# Tuning an antibody Fv against a LysM protein

The target is a LysM peptidoglycan-binding domain-containing protein from Bacteroidia, and its sequence here may cover only part of the protein.

Target sequence: MNSVVVKKGETLLQISKKYGCSIEDLKNWNNLKGNNIKINQRLVVSRSNSSKDTTTVQEKSTKGKLKYYTVKEGDTLWEIAQQFDGVTVEDIKRLNNLKNNKIQKGQRLKIQVIN

Starting antibody Fv: VH: QVQLQESGPGLVKPSETLSLTCTVSGGSLLIRGVQWGWIRQPPGKGLEWIGSINYSRRANYNPSLKSRVTISVDTSKNQFSLKMNSMTAADTAVYYCARIEIIRDDDPSGRESVFFLYWGQGTLVTVSS VL: QSALTQPPSVSGAPGQRVAISCTGSSANISDDYAVHWYQQLPRTAPKLLIYGNNKRPSGVPDRFSGSQSGTSASLVITGLQPEDEADYFCQSLDSSGNDLVFGTGTKVTVL

Predicted starting complex, target first:
């Protein structure tokens, strides 16, 4: 299930950031012509490859999970990635929109763990 | 001063498991910013990283070797170890243990340095029947 | 397994300058991951020579210097001396940021 119900005060921008998609994707998936959404409106928030019969059981698995890591004093991305199986430094950088390896104590990093 | 010394058999039969131990003196094993690694060098050839183990006892392995390598730590003896299964003649090499340093550079980009600060003397392992 | 590419050999007369390149063939050298260099004298273990692209550990003479630009790094030896005859290896992280990779090695011959 890849849809959400719009809560009071939510905008397309907030929802797109929360679910890792673009406003354009949200508009396309939901046939929206403008940026206005209503409380209790159901929005599709993830893409489907229904036009292609290429979905694998692995891709529909719920095994991949989003975790969070709070940066500690002296951390490097190399050491952080090692705490999570199958996670590379470049995966962390892409998921968190990092342009280089600069990180600060207290920063929360999204980590996508894949089985 | 931190010193490392490899120990283990110099001769291993094909298909058997190599077991090497590195004894560390002059410092503790489980320190943030430090890892302990194994590197090998076939005779007349280059260096190949095998894997390393961090302060939380998690290991990181060379993907080409990962299926047959295990690195572990014994803090009571201040040692870390390498096991490598299913040895073949291609695994004949000098095996080194090393201390790995991990630092982020002072510059604003957060450049990461991961390098082998101290090396053991190495031990030749020959795989022969 | 991936490796960084180095020339197989370089040579120079005593007092001359030699340079050793280190380039990524299957892994990129980048500003995010520093390059390190090791000297290996015959039948000895490698010894850290340069770390963090251009930093010398205590005891390494200032005639050894390193640099990085783009996808390439370089080790320069000035004032070449007979005891510099050795194998030299670069090392960095690969393009994933996870795997430690060495260069193919360069033999320096002092003529």
């Amino acid at each position: 299930m890849n849809s959400v119900v719009v809560k009071k005060g939510e905008t397309l921008l907030q929802i797109s950031k929360k679910y890792g998609c673009s406003i354009e994707d949200l508009k396309n998936w939901n046939n929206l012509k403008g940026n206005n959404i209503k409380i209790n409106q159901r929005l599709v928030v993830s893409r489907s490859n229904s036009s292609k019969d290429t979905t694998t059981v692995q891709e529909k698995s719920t095994k991949g999970k989003l975790k969070y890591y709070t940066v500690k004093e002296g951390d490097t991305l190399w050491e952080i990635a090692q705490q999570f199986d199958g996670v590379t430094v470049e995966d962390i950088k892409r998921l968190n929109n990092l342009k280089n390896n600069k990180i600060q104590k207290g920063q929360r990093l999204k980590i996508q763990v894949i089985n | 001063q931190v010193q490392l010394q490899e120990s283990g058999p110099g001769l291993v039969k094909p298909s058997e498991t190599l077991s090497l131990t590195c004894t560390v003196s002059g410092g503790s094993l489980l320190i943030r910013g430090v890892q302990w690694g194994w590197i090998r060098q076939p005779p007349g050839k280059g260096l190949e990283w095998i894997g390393s183990i961090n302060y939380s006892r998690r290991a990181n392995y060379n993907p080409s070797l990962k299926s047959r390598v295990t690195i572990s730590v014994d803090t009571s003896k201040n040692q870390f170890s390498l096991k490598m299964n299913s040895m073949t003649a291609a695994d004949t090499a000098v095996y080194y243990c090393a201390r790995i340093e991990i630092i982020r550079d002072d510059d604003p980009s957060g450049r990461e340095s991961v390098f082998f600060l101290y090396w053991g003397q190495g031990t030749l392992v020959t795989v022969s029947s | 397994q991936s490796a960084l590419t180095q020339p197989p050999s370089v040579s120079g007369a005593p007092g001359q300058r030699v340079a050793i390149s280190c380039t990524g063939s299957s892994a990129n050298i980048s500003d995010d991951y520093a390059v390190h260099w090791y000297q290996q004298l015959p039948r000895t273990a490698p010894k850290l020579l340069i770390y963090g692209n251009n930093k010398r550990p205590s005891g390494v003479p200032d005639r050894f210097s390193g640099s990085q630009s783009g996808t390439s790094a370089s080790l320069v030896i000035t004032g070449l001396q007979p005891e510099d005859e050795a194998d030299y290896f670069c090392q960095s992280l690969d393009s994933s940021g996870n795997d430690l990779v060495f260069g193919t090695g360069t033999k320096v011959t002092v003529l």

HC marks the binder's heavy chain and LC its light chain, and residues with neither label belong to the target. Numbering runs sequentially along each chain. Every structure here, and every gain, loss or lack of change in binding, is a computational estimate rather than a measurement.

The starting design sits on a helical stretch carrying Leu77, Trp78, Glu79 and Gln82, flanked by loop residues Asp75 and Thr76. It also reaches Val89, Glu90 and Lys93, and a loop running from Asn100 to Ile103. Each variant is built on the working design, the best so far, and compared with it.

## HC asparagine 60 to glycine

Q: HC Asn60, in CDR-H2, packs against Gln82. Is swapping it for glycine expected to increase affinity for the target?

A: No; little change is expected. Glycine only grazes Gln82, and the HC Gly33 backbone loses its hydrogen bond to Glu79. The asparagine's packing seems to contribute little. The working design stays as it is.

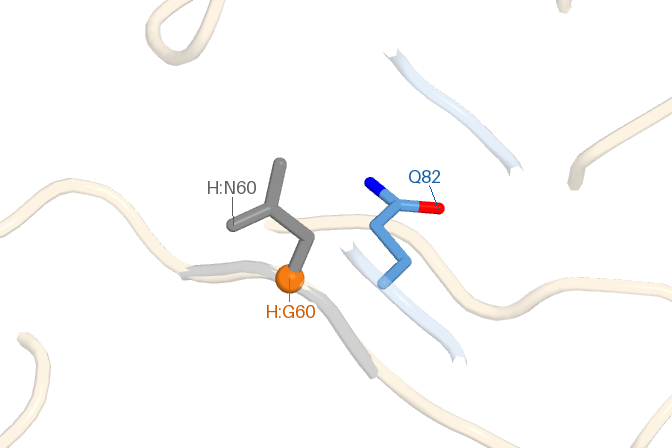
HC asparagine 60 to glycine beside Gln82, with the old binder laid onto the new pose, the old side chain gray, the new residue orange and the target blue. Dashes in these pictures mark polar contacts in a single prediction; the discussion ignores those that don't recur across predictions.

## HC arginine 58 to lysine

Q: HC Arg58, in CDR-H2, forms a salt bridge with Asp85, hydrogen-bonds to the backbone of Gln82 and Gln83, and packs on Gln83. Is lysine predicted to improve binding, or to be a liability?

A: Neither; it comes out about neutral and is not kept. Lysine retains only the packing on Gln83. The lost polar contacts may be worth little because water can make similar ones.

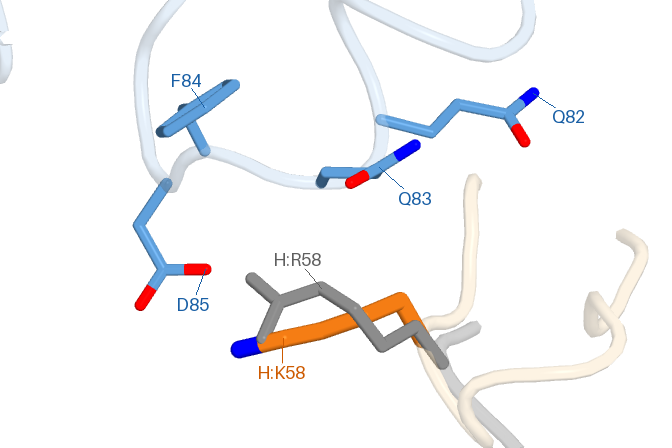
HC arginine 58 to lysine, with Gln82, Gln83, Phe84 and Asp85.

## HC arginine 32 to glycine, glycine 33 to asparagine and glutamine 35 to methionine

Q: In CDR-H1, HC Arg32 pairs with Asp75 while lying near the like-charged Lys72. The HC Gly33 backbone hydrogen-bonds to Glu79, and HC Gln35 packs on Trp78 and hydrogen-bonds to Gln82. What's the verdict on swapping them for glycine, asparagine and methionine, respectively?

A: Unfavourable, with weaker predicted binding, so the variant is dropped. It cannot be placed reliably on the target, leaving no new contacts to read. Removing a charge and a polar amide together may be too costly, but no single swap can be blamed.

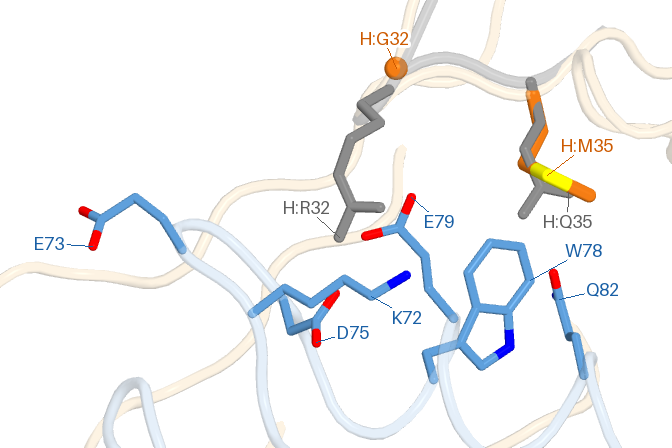
HC glutamine 35 to methionine and arginine 32 to glycine, with the variant laid onto the earlier pose near Lys72, Asp75, Trp78 and Gln82.

## HC glycine 33 to histidine

Q: HC Gly33 touches the target only through its backbone bond to Glu79. What is histidine predicted to do to the interaction?

A: It tightens the modelled interaction, and this variant becomes the working design. HC His33 packs on Glu24, Gly74 and Glu79 and hydrogen-bonds to Glu79. The pose shifts, with new hydrogen bonds from HC Arg32 to the Glu73 backbone and from LC Tyr33 to Asn101. A ring that fills space and can donate a hydrogen bond plausibly suits this acidic patch.

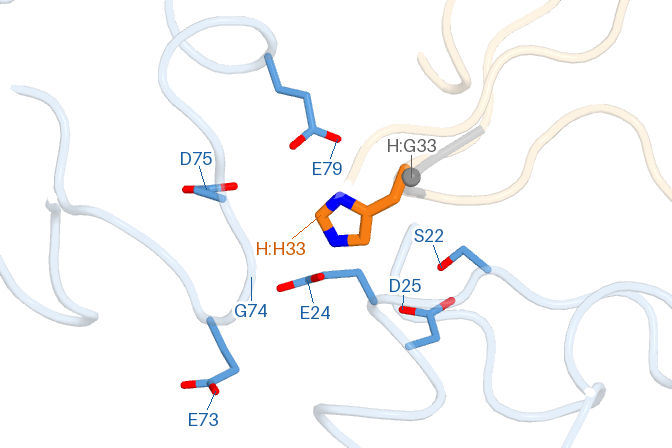
HC glycine 33 to histidine near Glu24, Gly74 and Glu79, with the old binder laid onto the new pose.

## HC isoleucine 103 to glutamate

Q: HC Ile103, in CDR-H3, packs on the target's Ile23. Is glutamate expected to raise affinity?

A: No; essentially no change is expected, and the isoleucine stays. Glutamate leaves Ile23 and just brushes Thr76. As the pose shifts, LC Tyr33 trades its hydrogen bond to Asn101 for one to Glu90, LC Ser96 packs on Thr88, and LC Asp32 approaches the like-charged Glu90. These gains and losses may roughly cancel.

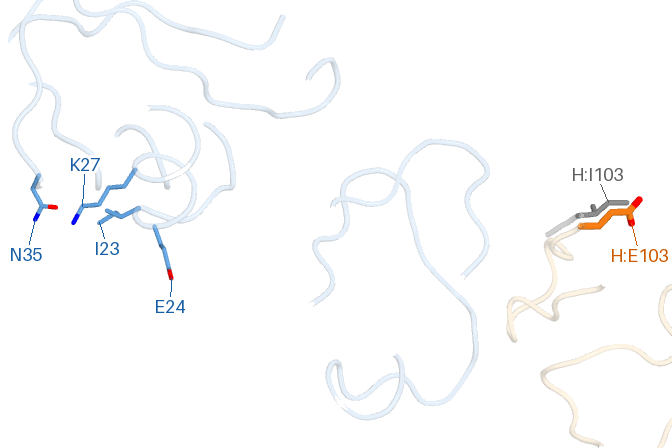
HC isoleucine 103 to glutamate, with Ile23, Glu24, Lys27 and Asn35.

## HC arginine 104 to tryptophan

Q: HC Arg104, in CDR-H3, hydrogen-bonds to the backbone of the target's Asp75 and Ile103, and packs on the latter. Does tryptophan improve predicted binding, or is it a liability?

A: It's a predicted liability and is set aside. Tryptophan packs on Thr76, Asn101 and Lys102, and its backbone bonds to Lys27. However, the arginine's hydrogen bonds vanish, as does the backbone pairing of HC Ser109 with Lys102. Arginine offers several donors to backbone carbonyls, and the new contacts apparently cannot replace them.

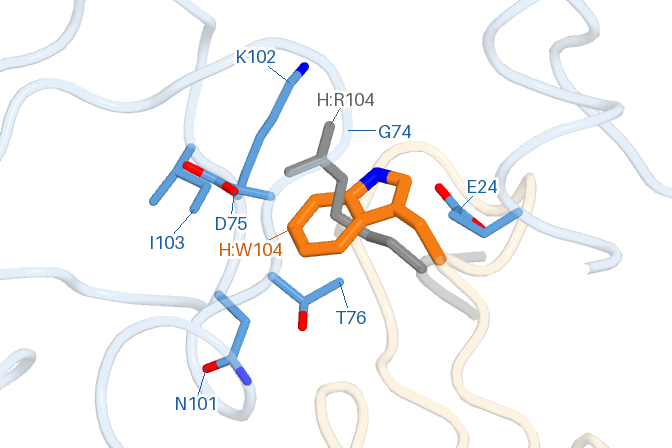
HC arginine 104 to tryptophan, with the target's Asp75, Thr76, Asn101, Lys102 and Ile103.

## HC histidine 33 to aspartate

Q: HC His33 lies against Glu24, Gly74 and Glu79 and hydrogen-bonds to Glu79. What's the verdict on aspartate here?

A: Unfavourable; binding is predicted to weaken, so histidine remains. The pose shifts, the ring's contacts disappear, and aspartate puts a negative charge close to Glu79. Repulsion and lost packing probably both contribute.

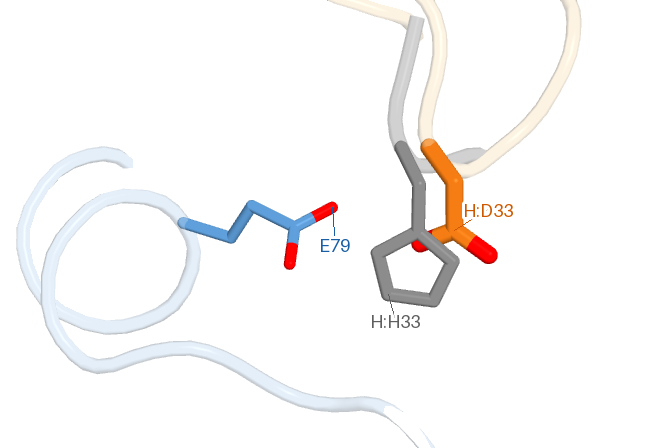
HC histidine 33 to aspartate beside Glu79, with the old binder laid onto the new pose.

## HC tyrosine 55 to aspartate, isoleucine 102 to valine and leucine 117 to aspartate

Q: HC Tyr55, in CDR-H2, has no lasting contact with the target. In CDR-H3, HC Ile102 packs on Thr76, Trp78 and Glu79, and HC Leu117 on Leu13 and Lys17. What are aspartate, valine and aspartate, respectively, predicted to do to the interaction?

A: Nothing notable; the modelled interaction holds, and the working design is unchanged. Valine keeps the isoleucine's partners, neither aspartate engages the target steadily, and HC Asn54 gains a hydrogen bond to Gln82. The leucine's packing may be dispensable, although combined swaps can mask one another.

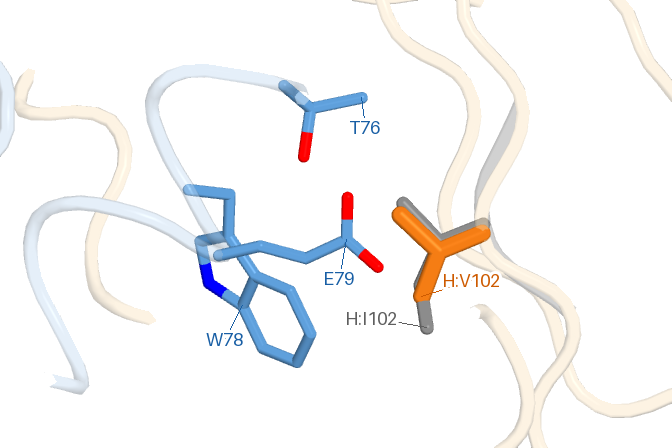
HC isoleucine 102 to valine, with Thr76, Trp78 and Glu79.

## HC serine 109 to threonine

Q: HC Ser109, in CDR-H3, makes backbone-to-backbone hydrogen bonds with Asn101 and Lys102. Is threonine expected to increase affinity?

A: Yes, an increase is expected, and the swap is carried forward. Threonine keeps those bonds and adds packing on Asn100. The pose shifts, costing LC Asp32 its packing on Asn100 and LC Asn98 its backbone bond to Trp78. Threonine's branched side chain favours an extended backbone, so it may steady the pairing as well as add contact.

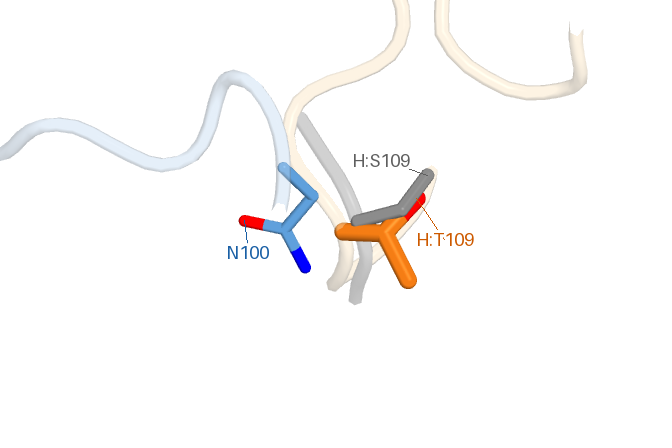
HC serine 109 to threonine beside Asn100.

## HC glutamate 112 to tyrosine

Q: HC Glu112, in CDR-H3, hydrogen-bonds to the backbone of Leu77 and Trp78 and packs on Thr76, Leu77 and Asn101. Is tyrosine predicted to help binding, or to be a liability?

A: It's a liability in the model, and glutamate stays. Tyrosine packs on Thr76, Trp78 and Asn101 and still bonds to the Trp78 backbone, but loses Leu77. The pose shifts, and HC Arg104 loses its bonds to the backbone of the target's Asp75 and Ile103. A carboxylate probably caps the free backbone NH groups at this helix's start better than a bulky phenol can.

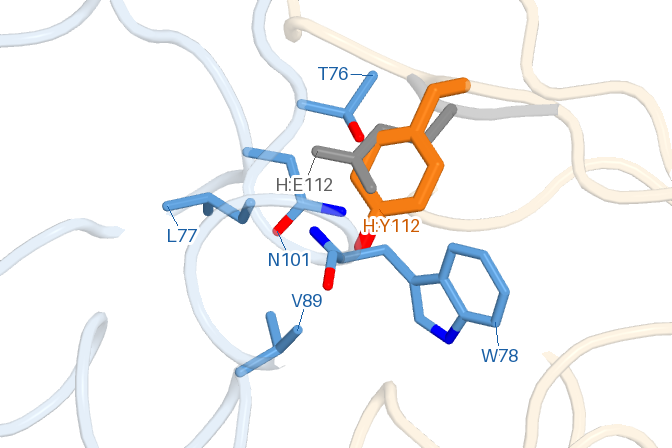
HC glutamate 112 to tyrosine, with Thr76, Leu77, Trp78 and Asn101.

## HC glutamate 112 to arginine

Q: With HC Glu112 again bonded to the Leu77 and Trp78 backbone, what's the verdict on arginine?

A: Strongly unfavourable, with much weaker predicted binding; the variant is discarded. No dependable pose emerges, so the reason can only be inferred. Arginine would present hydrogen-bond donors and a positive charge where the helix start seems to need an acceptor. That would also explain why tyrosine, whose hydroxyl can accept, does less harm.

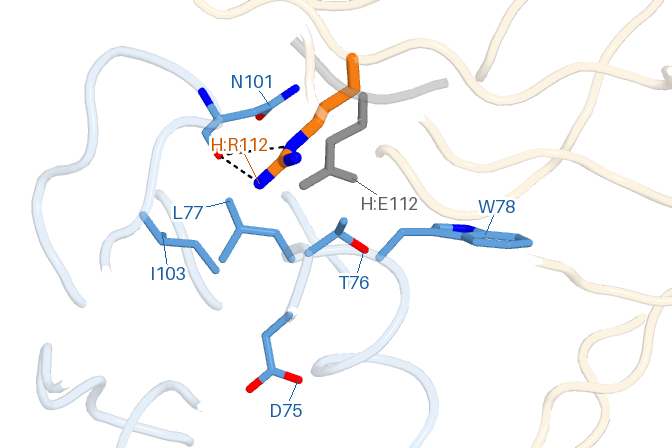
HC glutamate 112 to arginine, with Thr76, Leu77, Trp78 and Asn101.

## LC glycine 97 to leucine

Q: LC Gly97, in CDR-L3, makes only glancing contact with Trp78 and Val89. What is leucine predicted to do to the interaction?

A: It tightens the computed interaction and joins the working design. Leucine merely grazes Thr88, so its own contacts do not explain the gain. Elsewhere, LC Asp32 regains Asn100, while LC Tyr33 packs on Val89 and hydrogen-bonds to Glu90 in place of Asn101. Replacing a flexible glycine may settle the loop and its neighbours.

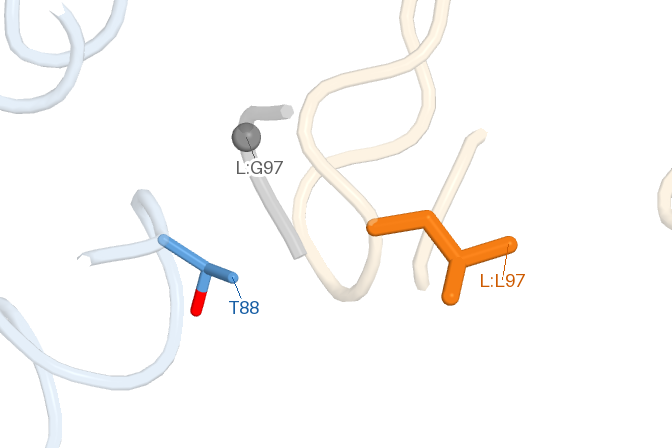
LC glycine 97 to leucine beside Thr88, with the old binder laid onto the new pose.

## HC proline 108 to aspartate, LC aspartate 32 to asparagine and LC leucine 97 to threonine

Q: HC Pro108, in CDR-H3, lightly touches Asn100 and Lys102, as LC Leu97 does Thr88. LC Asp32, in CDR-L1, forms a salt bridge with Lys93 and packs on Asn100 and Asn101. Are HC Asp108, LC Thr97 and LC Asn32 together expected to increase affinity?

A: Yes, an increase is expected, and all three are kept. HC Asp108 and LC Thr97 remain marginal contacts, while LC Asn32 keeps the packing without the salt bridge. HC Trp49, in the framework, now packs on Trp78, and both HC Glu112 and LC Tyr33 hydrogen-bond to Asn101, though HC Thr109 loses its packing on Asn100. The benefit may be an indirect improvement in fit, and it cannot be assigned to one swap.

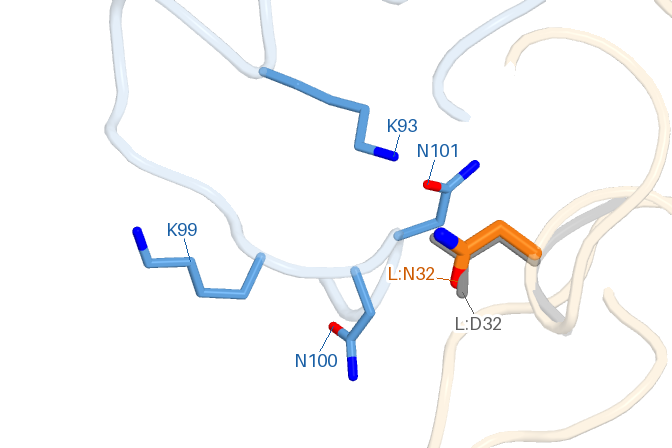
LC aspartate 32 to asparagine near Lys93, Asn100 and Asn101, with the old binder laid onto the new pose.

## HC arginine 104 to tyrosine, LC tyrosine 33 to valine and LC asparagine 98 to leucine

Q: HC Arg104 now bonds to the Asp75 backbone and, through its own backbone, to Glu24 and Lys27. LC Tyr33, in CDR-L1, packs on Val89 and Asn101 and hydrogen-bonds to Glu90, Lys93 and Asn101. LC Asn98, in CDR-L3, bonds to Trp78 and the backbone of Val87 and Val89, and packs on Trp78 and Thr88. Do tyrosine, valine and leucine, respectively, improve predicted binding, or are they a liability?

A: They're a severe predicted liability and are not adopted. HC Tyr104 still bonds to the Asp75 backbone but loses Glu24 and Lys27, and LC Val33 has no stable contact. LC Leu98 adds packing on Ala81 and Gln82 but gives up the bonds to Val87 and Val89, and HC Trp49 leaves Trp78. The combined loss of hydrogen bonds probably outweighs the added packing, though each swap's share is unknown.

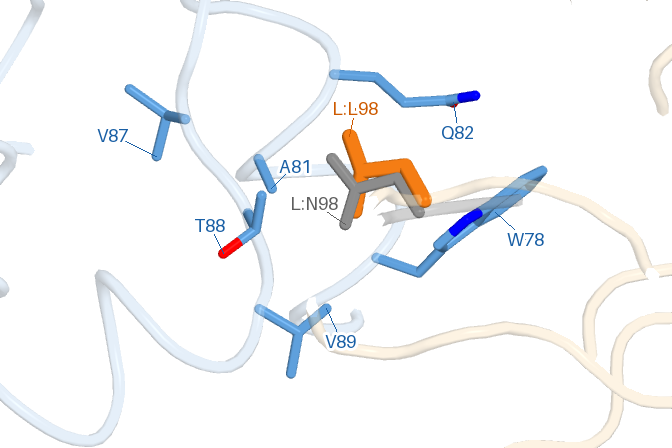
LC asparagine 98 to leucine, with Trp78, Ala81, Gln82, Val87, Thr88 and Val89.

## LC proline 57 to arginine

Q: LC Pro57, in CDR-L2, just reaches Leu13. What's the verdict on arginine?

A: Neutral. Predicted binding is about unchanged, and proline stays. Arginine finds no consistent partner, which suggests that this position lies at the interface's fringe.

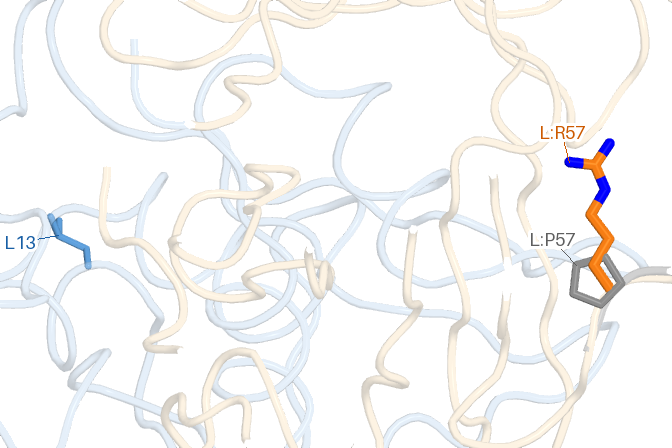
LC proline 57 to arginine beside Leu13.

## The final design

The best design overall carries HC glycine 33 to histidine, HC proline 108 to aspartate, HC serine 109 to threonine, LC aspartate 32 to asparagine and LC glycine 97 to threonine. It is predicted to bind far better than the start, with a confidently modelled interface.

Final sequences: VH: QVQLQESGPGLVKPSETLSLTCTVSGGSLLIRHVQWGWIRQPPGKGLEWIGSINYSRRANYNPSLKSRVTISVDTSKNQFSLKMNSMTAADTAVYYCARIEIIRDDDDTGRESVFFLYWGQGTLVTVSS VL: QSALTQPPSVSGAPGQRVAISCTGSSANISDNYAVHWYQQLPRTAPKLLIYGNNKRPSGVPDRFSGSQSGTSASLVITGLQPEDEADYFCQSLDSSTNDLVFGTGTKVTVL

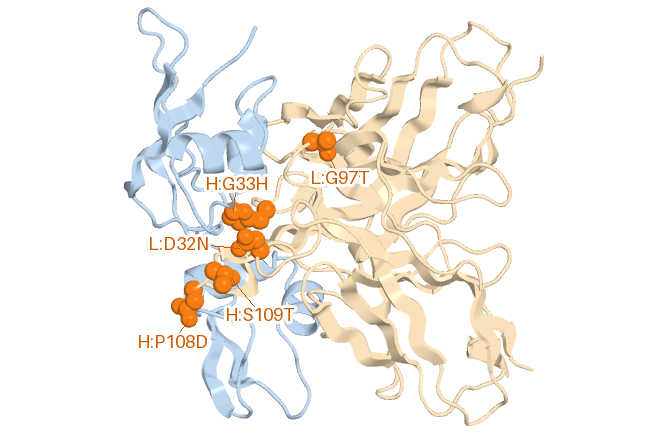
The whole final complex, with the target pale blue, the binder pale orange and the side chains that differ from the start as orange spheres.

## What this target wants from a binder

The modelled interface centres on Trp78, enclosed by HC Gln35, Trp49, Ile102 and Val114 and by LC Leu93, Asn98 and Leu100. Around this largely hydrophobic core, the predictions favour polar groups matched to the target's backbone: glutamate at HC 112 for Leu77 and Trp78, and arginine at HC 104 for Asp75. They also favour histidine at HC 33 against Glu79, and threonine at HC 109, whose backbone pairs with Asn101 and Lys102.

In the light chain, the predictions favour leucine over glycine at LC 97, and threonine serves there in the best combination. LC Tyr33 and LC Asn98 look worth keeping for their hydrogen bonds around Val87 to Lys93, although they are tested only within a group. The salt bridges to Asp85 and Lys93 appear optional, and HC 60, HC 103 and LC 57 tolerate the swaps tried.

The predictions argue against an acid at HC 33, a large aromatic at HC 104, and tyrosine or especially arginine at HC 112. At those last two positions, they favour keeping the hydrogen bonds to the target's backbone over adding bulk.